Engineer: The target is chicken TBC1 domain family member 23 (TBC1D23): QLPADLRAKVWKIALNVVGKGDSLASWDGCLDLPEQSIIHKDCQELIDRLSVPEDEKSVLLLDIESVITFYCKSRNVKYSSCLGWIHLLRPLVHLRLPRSDLYNCFYAIMNKYIPRDCFLKGRPFHLFRLLLQYHEPELCSFLDTKKMTPDSYALNWLGSLFSYYCSTEVTQAIWDGYLQQA

The starting antibody Fv is: VH: EVQLVQSGAEVKKPGESLKISCKGSGYSFTGYWIGWVRQMPGKGLEWMGMIWPEDEDERYSPSFQGQVTISADKSITTAYLQWSSLKASDTAMYYCARLDNGEYGWFDPWGQGTLVTVSS VL: DIVMTQTPLSSPVTLGQPASISCRSSQSLVHREGNTYLSWLQQRPGQPPRLLIYKISNRFSGVPDRFSGSGAGTDFTLKISRVEAEDVGVYYCMQATHRPLTFGGGTKVEIK

Folding the sequences together gives this model.
Amino acid sequence: QLPADLRAKVWKIALNVVGKGDSLASWDGCLDLPEQSIIHKDCQELIDRLSVPEDEKSVLLLDIESVITFYCKSRNVKYSSCLGWIHLLRPLVHLRLPRSDLYNCFYAIMNKYIPRDCFLKGRPFHLFRLLLQYHEPELCSFLDTKKMTPDSYALNWLGSLFSYYCSTEVTQAIWDGYLQQA
Amino acid sequence: EVQLVQSGAEVKKPGESLKISCKGSGYSFTGYWIGWVRQMPGKGLEWMGMIWPEDEDERYSPSFQGQVTISADKSITTAYLQWSSLKASDTAMYYCARLDNGEYGWFDPWGQGTLVTVSS
Amino acid sequence: DIVMTQTPLSSPVTLGQPASISCRSSQSLVHREGNTYLSWLQQRPGQPPRLLIYKISNRFSGVPDRFSGSGAGTDFTLKISRVEAEDVGVYYCMQATHRPLTFGGGTKVEIK
Repeated sequence: QLPADLRAKVWKIALNVVGKGDSLASWDGCLDLPEQSIIHKDCQELIDRLSVPEDEKSVLLLDIESVITFYCKSRNVKYSSCLGWIHLLRPLVHLRLPRSDLYNCFYAIMNKYIPRDCFLKGRPFHLFRLLLQYHEPELCSFLDTKKMTPDSYALNWLGSLFSYYCSTEVTQAIWDGYLQQA
Repeated sequence: EVQLVQSGAEVKKPGESLKISCKGSGYSFTGYWIGWVRQMPGKGLEWMGMIWPEDEDERYSPSFQGQVTISADKSITTAYLQWSSLKASDTAMYYCARLDNGEYGWFDPWGQGTLVTVSS
Repeated sequence: DIVMTQTPLSSPVTLGQPASISCRSSQSLVHREGNTYLSWLQQRPGQPPRLLIYKISNRFSGVPDRFSGSGAGTDFTLKISRVEAEDVGVYYCMQATHRPLTFGGGTKVEIK
């Protein structure tokens, strides 16, 4: 497990984004997507959970909303709350990264660790459940007692790199181990 | 020895596709931007775009957005420049170059160049 | 887009004499963090470009000390104190402070 004061540095190295630079420096700053109000609302909900001074909240909100907006514009992707991006951003935001690092880490996670086919229904989740049952039968039994289907928890977990059902502290501990293994 | 070695010259007809390559060696390939620069016959240099090979983050000059595709395969330390349908006006020398010092830096080293000739 | 204007377009020089190349940008090249990402490139006949000077005045490794760069803001100069036969070629300034990256139009240095 990483010491909290070193986590930000270690994650940037593990994601190999050191030296990538400020990707948003040339962006015009326009928050004008058709779905912008949804992005704003989701970012506001994330910020409301943080224990930070009010003046820091408004700056952080702008940073997070800018990261999502710029990613959508640069990748030509429409934002939706069900994509789980807030859950991916949550552990990064708790590191208090500058906006440039936040974007670069987010981009790296989205493109290196989020499976492109994790939203395919049926076959991937059936195989996932079989592997889970073989390797972690106690966890699989627990999920069954909570009446959680494989397509519900696997989609949310894989799409959010295990953040969706976990506290920030637990998610960061998982990412400490997972990112360093790459 | 830090090197960028490009694929050989190409002679093509309009409408054909093409993918040229730039192989890096002697440095950490995934820790630098690789840019592509066009030089039309008898003309100066034009920045086409660049890529961060680790996560395939692509950036394009507005003049080249939608005209070419920049890609990379970090497992073989190679960047690519690709056209889906060549035009005679694509006849030029194409250089790859490493952007040192992150996003705000300078190009070093340069590849040897790939001459692309597109004619009927 | 930042326009980089080089003068002269051609500089025929007697061997052993100095050459001076000017580059002017349409906007300041000072980045908000304080650095100025202006570089100079040399392209000898039939060769790829090579880096000479970075961040206005820093001579790249292996570049002879007869090459020097100066300037600030929007006005920059590359000087060759004594032109040698191997200095024949086209010289380009390049800015990386703004996107897209842009080059000057080039200055041809040739021996009379």

Where do they meet?

Analyst: Mainly along the target loop from N16 to S26, and at helical target residues including Y107 and K112. Numbering is sequential along each chain. Every structure, gain, loss and neutral result here is a computational estimate, not a measurement.

Engineer: With the start as our template, what does heavy-chain W33Q/R59L do?

Analyst: W33 lies against target K20 and hydrogen-bonds to its backbone, while R59 hydrogen-bonds to target S23. The candidate is predicted to bind far worse. No reliable pose emerges. Losing the ring or either bond could be responsible, but the substitutions cannot be separated here.

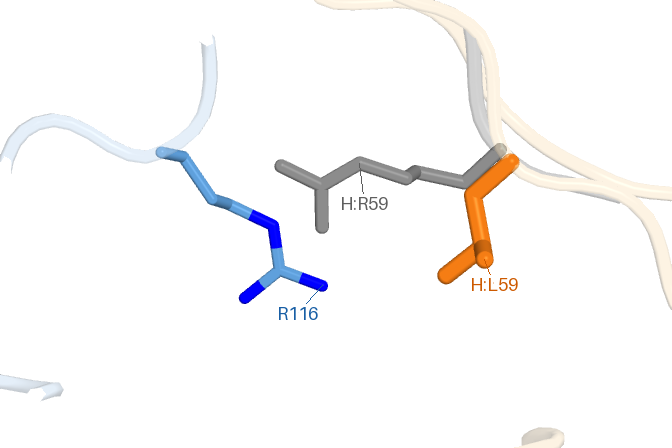
Heavy-chain R59L is overlaid near target R116, with the old side chain gray, the new one orange and the target blue. The close-ups each come from a single predicted structure, whose polar contacts are dashed; only those that persist from model to model count as bonds in the text.

Engineer: What about heavy-chain W52F/E54Q?

Analyst: W52 hydrogen-bonds to the target's N16 backbone and touches V17, G19 and K20. E54 hydrogen-bonds to target N16 and forms a salt bridge with K112. Computed binding goes down sharply. The new contacts are uncertain, but phenylalanine lacks a side-chain hydrogen-bond donor and glutamine lacks a charge, and either may matter.

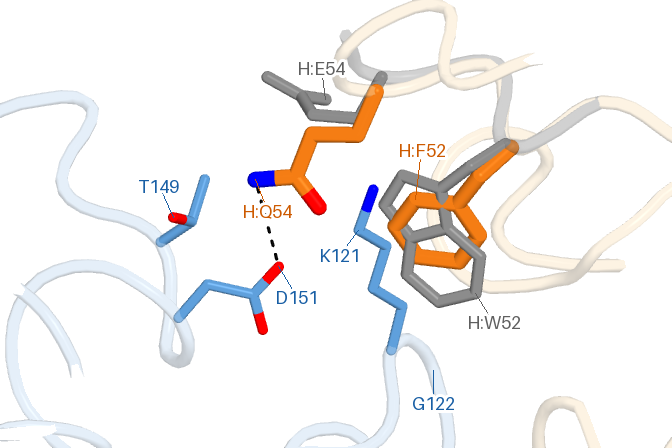
Heavy-chain W52F/E54Q is overlaid beside target K121, G122, T149 and D151.

Engineer: And heavy-chain G31S/W52Y?

Analyst: G31 only grazes target N16, while W52 has the loop contacts just described. This pair is predicted to boost binding and becomes the template. S31 adds a hydrogen bond to target N16. Y52 gives up target V17 but keeps the N16 backbone bond and the G19 and K20 contacts. The added bond plausibly helps, though neither substitution is tested alone.

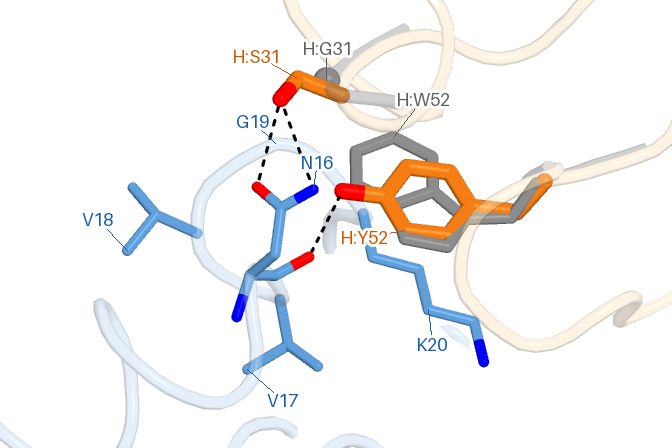
Heavy-chain G31S/W52Y is shown with target N16 through K20.

Engineer: How does heavy-chain Y52K compare?

Analyst: Y52 rests on target G19 and K20 while bonding to the N16 backbone. The candidate is predicted to bind much more weakly. It has no dependable pose. Lysine probably suffers from replacing a flat ring with a flexible, positive side chain beside target K20.

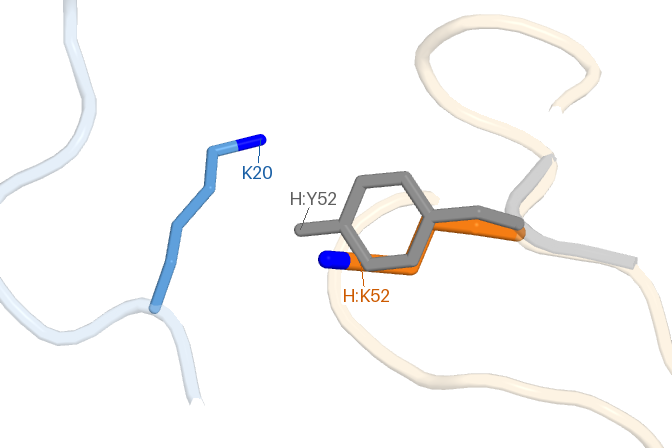
Heavy-chain Y52K is overlaid beside target K20.

Engineer: What happens with heavy-chain S31G/E58Q?

Analyst: S31 hydrogen-bonds to target N16, and E58 just brushes target Y107. The pair is computed to be strongly unfavorable, with no trustworthy placement. Glycine cannot supply serine's hydroxyl, which may explain it, although the lost charge at 58 could contribute.

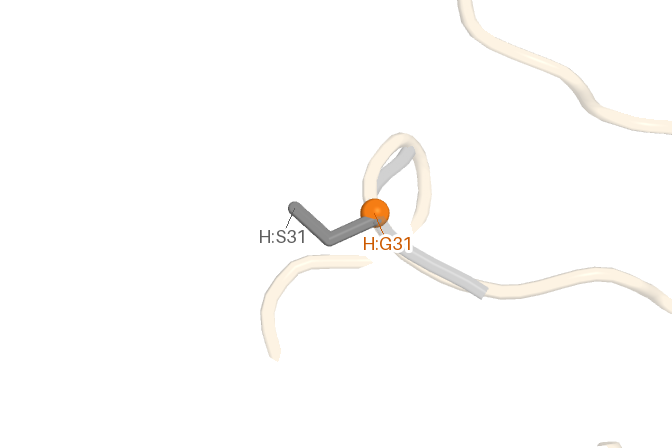
Heavy-chain S31G is shown in an overlay of the template and the S31G/E58Q candidate.

Engineer: And heavy-chain S31G/E58N?

Analyst: The same bond to target N16 and faint contact with Y107 are involved. Computed binding again goes far down, and the pose is unresolved. Both candidates remove the serine and the glutamate, so neither reveals which loss matters more.

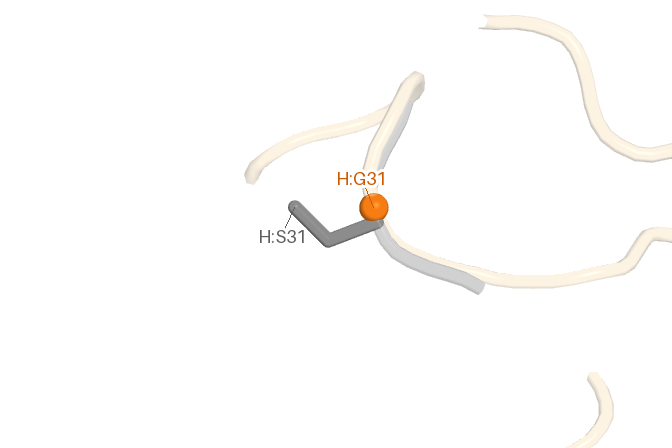
Heavy-chain S31G is shown in an overlay of the template and the S31G/E58N candidate.

Engineer: What does heavy-chain E54V do?

Analyst: E54 hydrogen-bonds to target N16 and pairs with the charge of K112. Valine is predicted to diminish binding greatly. It touches target N16 but makes neither interaction, and heavy-chain T30 loses its backbone bond to N16. Heavy-chain Y52 and D55 gain bonds to target K20 and N111, respectively, but these apparently cannot offset a nonpolar group at this polar spot.

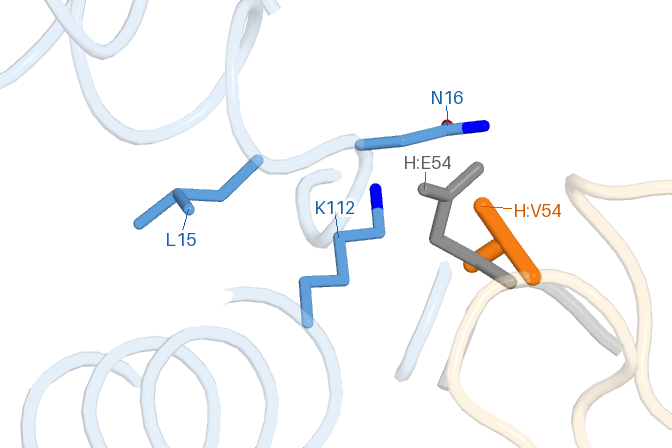
Heavy-chain E54V is shown with target L15, N16 and K112.

Engineer: And heavy-chain E54D?

Analyst: The template's E54 again engages target N16 and K112. This candidate is predicted to bind more tightly and becomes the template. D54 touches both and keeps the salt bridge, although position 54 and heavy-chain T30 each lose a hydrogen bond to N16. The contacts alone do not explain the gain; perhaps the shorter side chain sacrifices less freedom on binding.

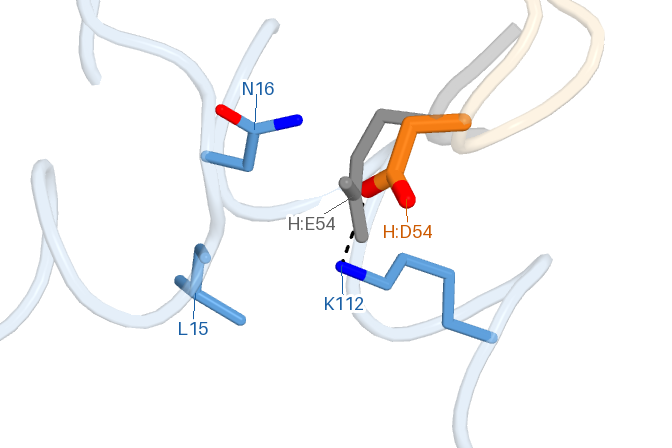
Heavy-chain E54D is shown with target L15, N16 and K112.

Engineer: How about heavy-chain D55L?

Analyst: D55 forms a salt bridge with target K20 and sits against Y107, A108 and K112. Leucine is computed to be highly unfavorable. Its contacts cannot be assigned with confidence, but a hydrocarbon likely makes a poor replacement for an acid between two lysines.

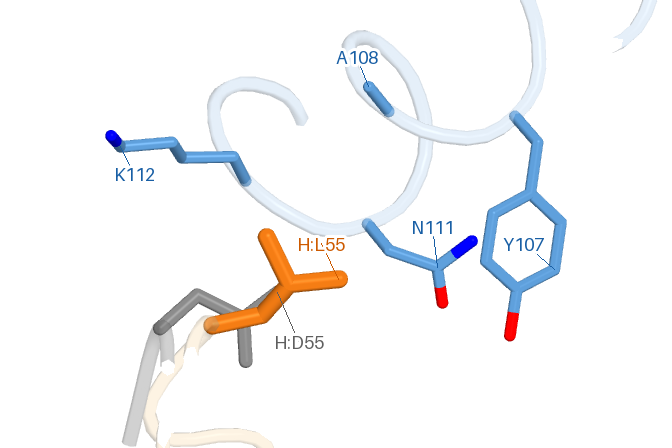
Heavy-chain D55L is overlaid beside target Y107, A108, N111 and K112.

Engineer: What follows from heavy-chain D54K?

Analyst: D54 touches target N16 and forms the salt bridge with K112. The candidate is predicted to bind far worse. No convincing pose results, but reversing the charge presumably turns attraction to target K112 into repulsion.

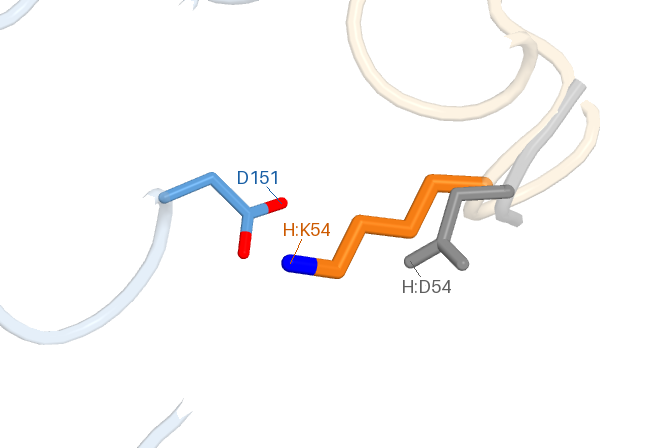
Heavy-chain D54K is overlaid beside target D151.

Engineer: What about light-chain R99G?

Analyst: R99, in CDR-L3, leans on target S26. Computed binding goes up, and the substitution joins the template. G99 only skims target A25 and S26, while heavy-chain E103 and Y104 lose contact with target G21 and D22, respectively. These losses do not account for the improvement. Removing a bulky, charged group may relieve crowding or an electrostatic cost.

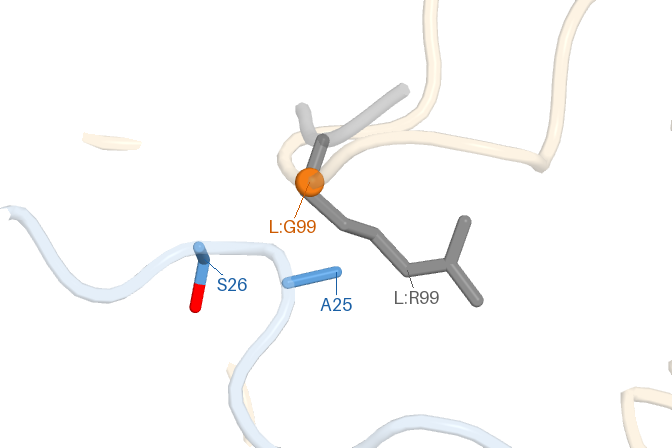
Light-chain R99G is shown with target A25 and S26.

Engineer: And heavy-chain D54H?

Analyst: D54 still contacts target N16 and pairs with K112. Predicted binding is about the same, so the template stays. The pose shifts, with H54 touching target N16, K112 and Y113 and hydrogen-bonding to Y113 and the L15 backbone. Elsewhere, heavy-chain T30 regains a bond to target N16, while heavy-chain R59 loses its bond to the target's S23 backbone. The new polar contacts may compensate for the missing salt bridge.

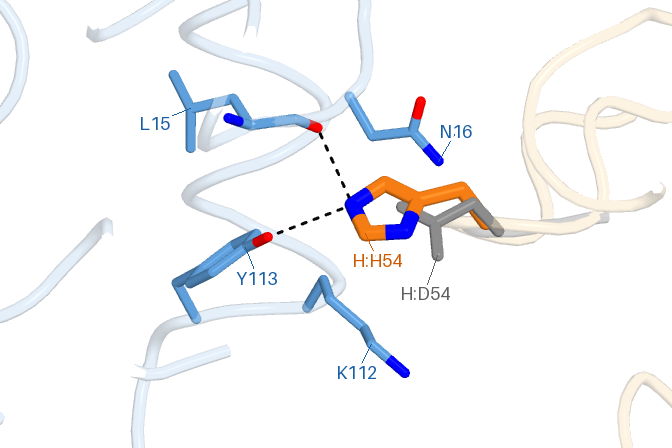
Heavy-chain D54H is shown with target L15, N16, K112 and Y113.

Engineer: How does heavy-chain R59T fare?

Analyst: R59 hydrogen-bonds to the side chain and backbone of target S23 and touches F70. The substitution is computed to be roughly neutral and is not carried forward. T59 scarcely reaches target S26, heavy-chain Y52 loses target G19, and light-chain R32 meets the like-charged target R99. The contacts do not explain this tolerance, but the S23 bonds appear dispensable.

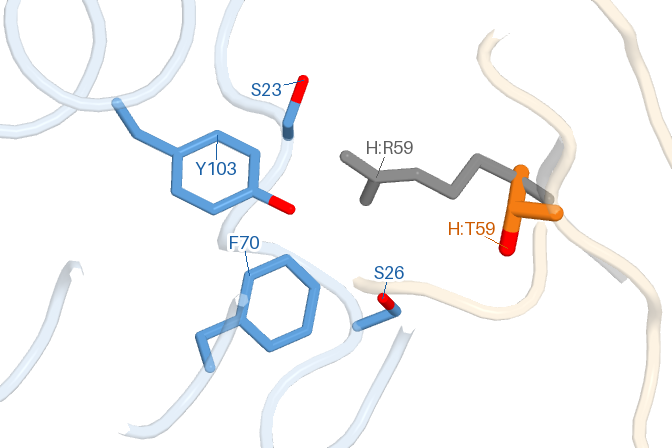
Heavy-chain R59T is shown with target S23, S26, F70 and Y103.

Engineer: What about heavy-chain G102F/light-chain R32N?

Analyst: G102 shares a backbone hydrogen bond with target G19, and R32 forms a salt bridge with target D22. Computed binding is essentially unchanged, and the template stays. F102 lies against target V18 and G19, heavy-chain N101 picks up a bond to the G19 backbone, and light-chain N32 has no consistent target contact. Gains and losses may cancel, or both substitutions may matter little.

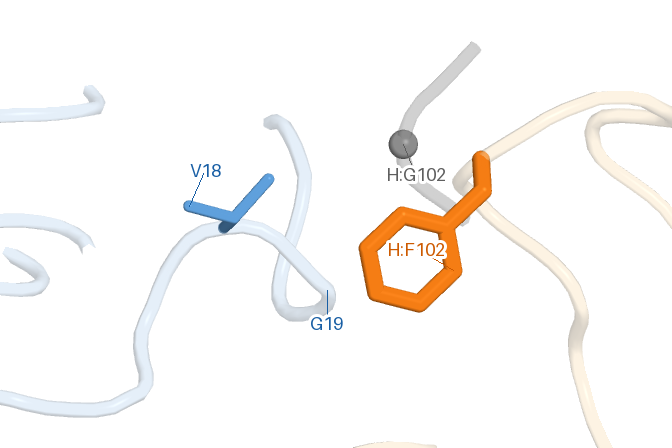
Heavy-chain G102F is overlaid beside target V18 and G19.

Engineer: Which candidate is best overall?

Analyst: The one with heavy-chain G31S/W52Y/E54D and light-chain R99G. It is predicted to bind far better than the start, with a confidently modelled interface. Its sequence is: VH: EVQLVQSGAEVKKPGESLKISCKGSGYSFTSYWIGWVRQMPGKGLEWMGMIYPDDEDERYSPSFQGQVTISADKSITTAYLQWSSLKASDTAMYYCARLDNGEYGWFDPWGQGTLVTVSS VL: DIVMTQTPLSSPVTLGQPASISCRSSQSLVHREGNTYLSWLQQRPGQPPRLLIYKISNRFSGVPDRFSGSGAGTDFTLKISRVEAEDVGVYYCMQATHGPLTFGGGTKVEIK

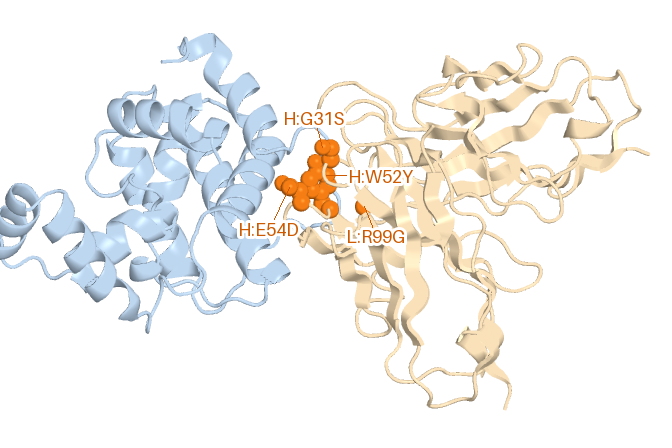
The final complex shows the target in pale blue and the binder in pale orange, with side chains that differ from the start as orange spheres.

Engineer: What does this target want from a binder?

Analyst: The predictions favor a heavy chain that surrounds target K20 with aromatic rings, W33 and Y52, and acids, D55 and D57, although D57 is never varied. They also favor heavy-chain S31 together with Y52, both hydrogen-bonding to target N16. Heavy-chain position 54 does best with a polar partner for the region around target K112, either a short acid or a hydrogen-bonding histidine. At light-chain 99, glycine is preferred over arginine.

On the heavy chain, the predictions argue against lysine at 52 or 54, valine at 54 and leucine at 55, which suggests keeping positive charges and aliphatic replacements away from the target's lysines. There is more latitude at heavy-chain 59, where threonine leaves predicted binding about level despite the lost hydrogen bonds.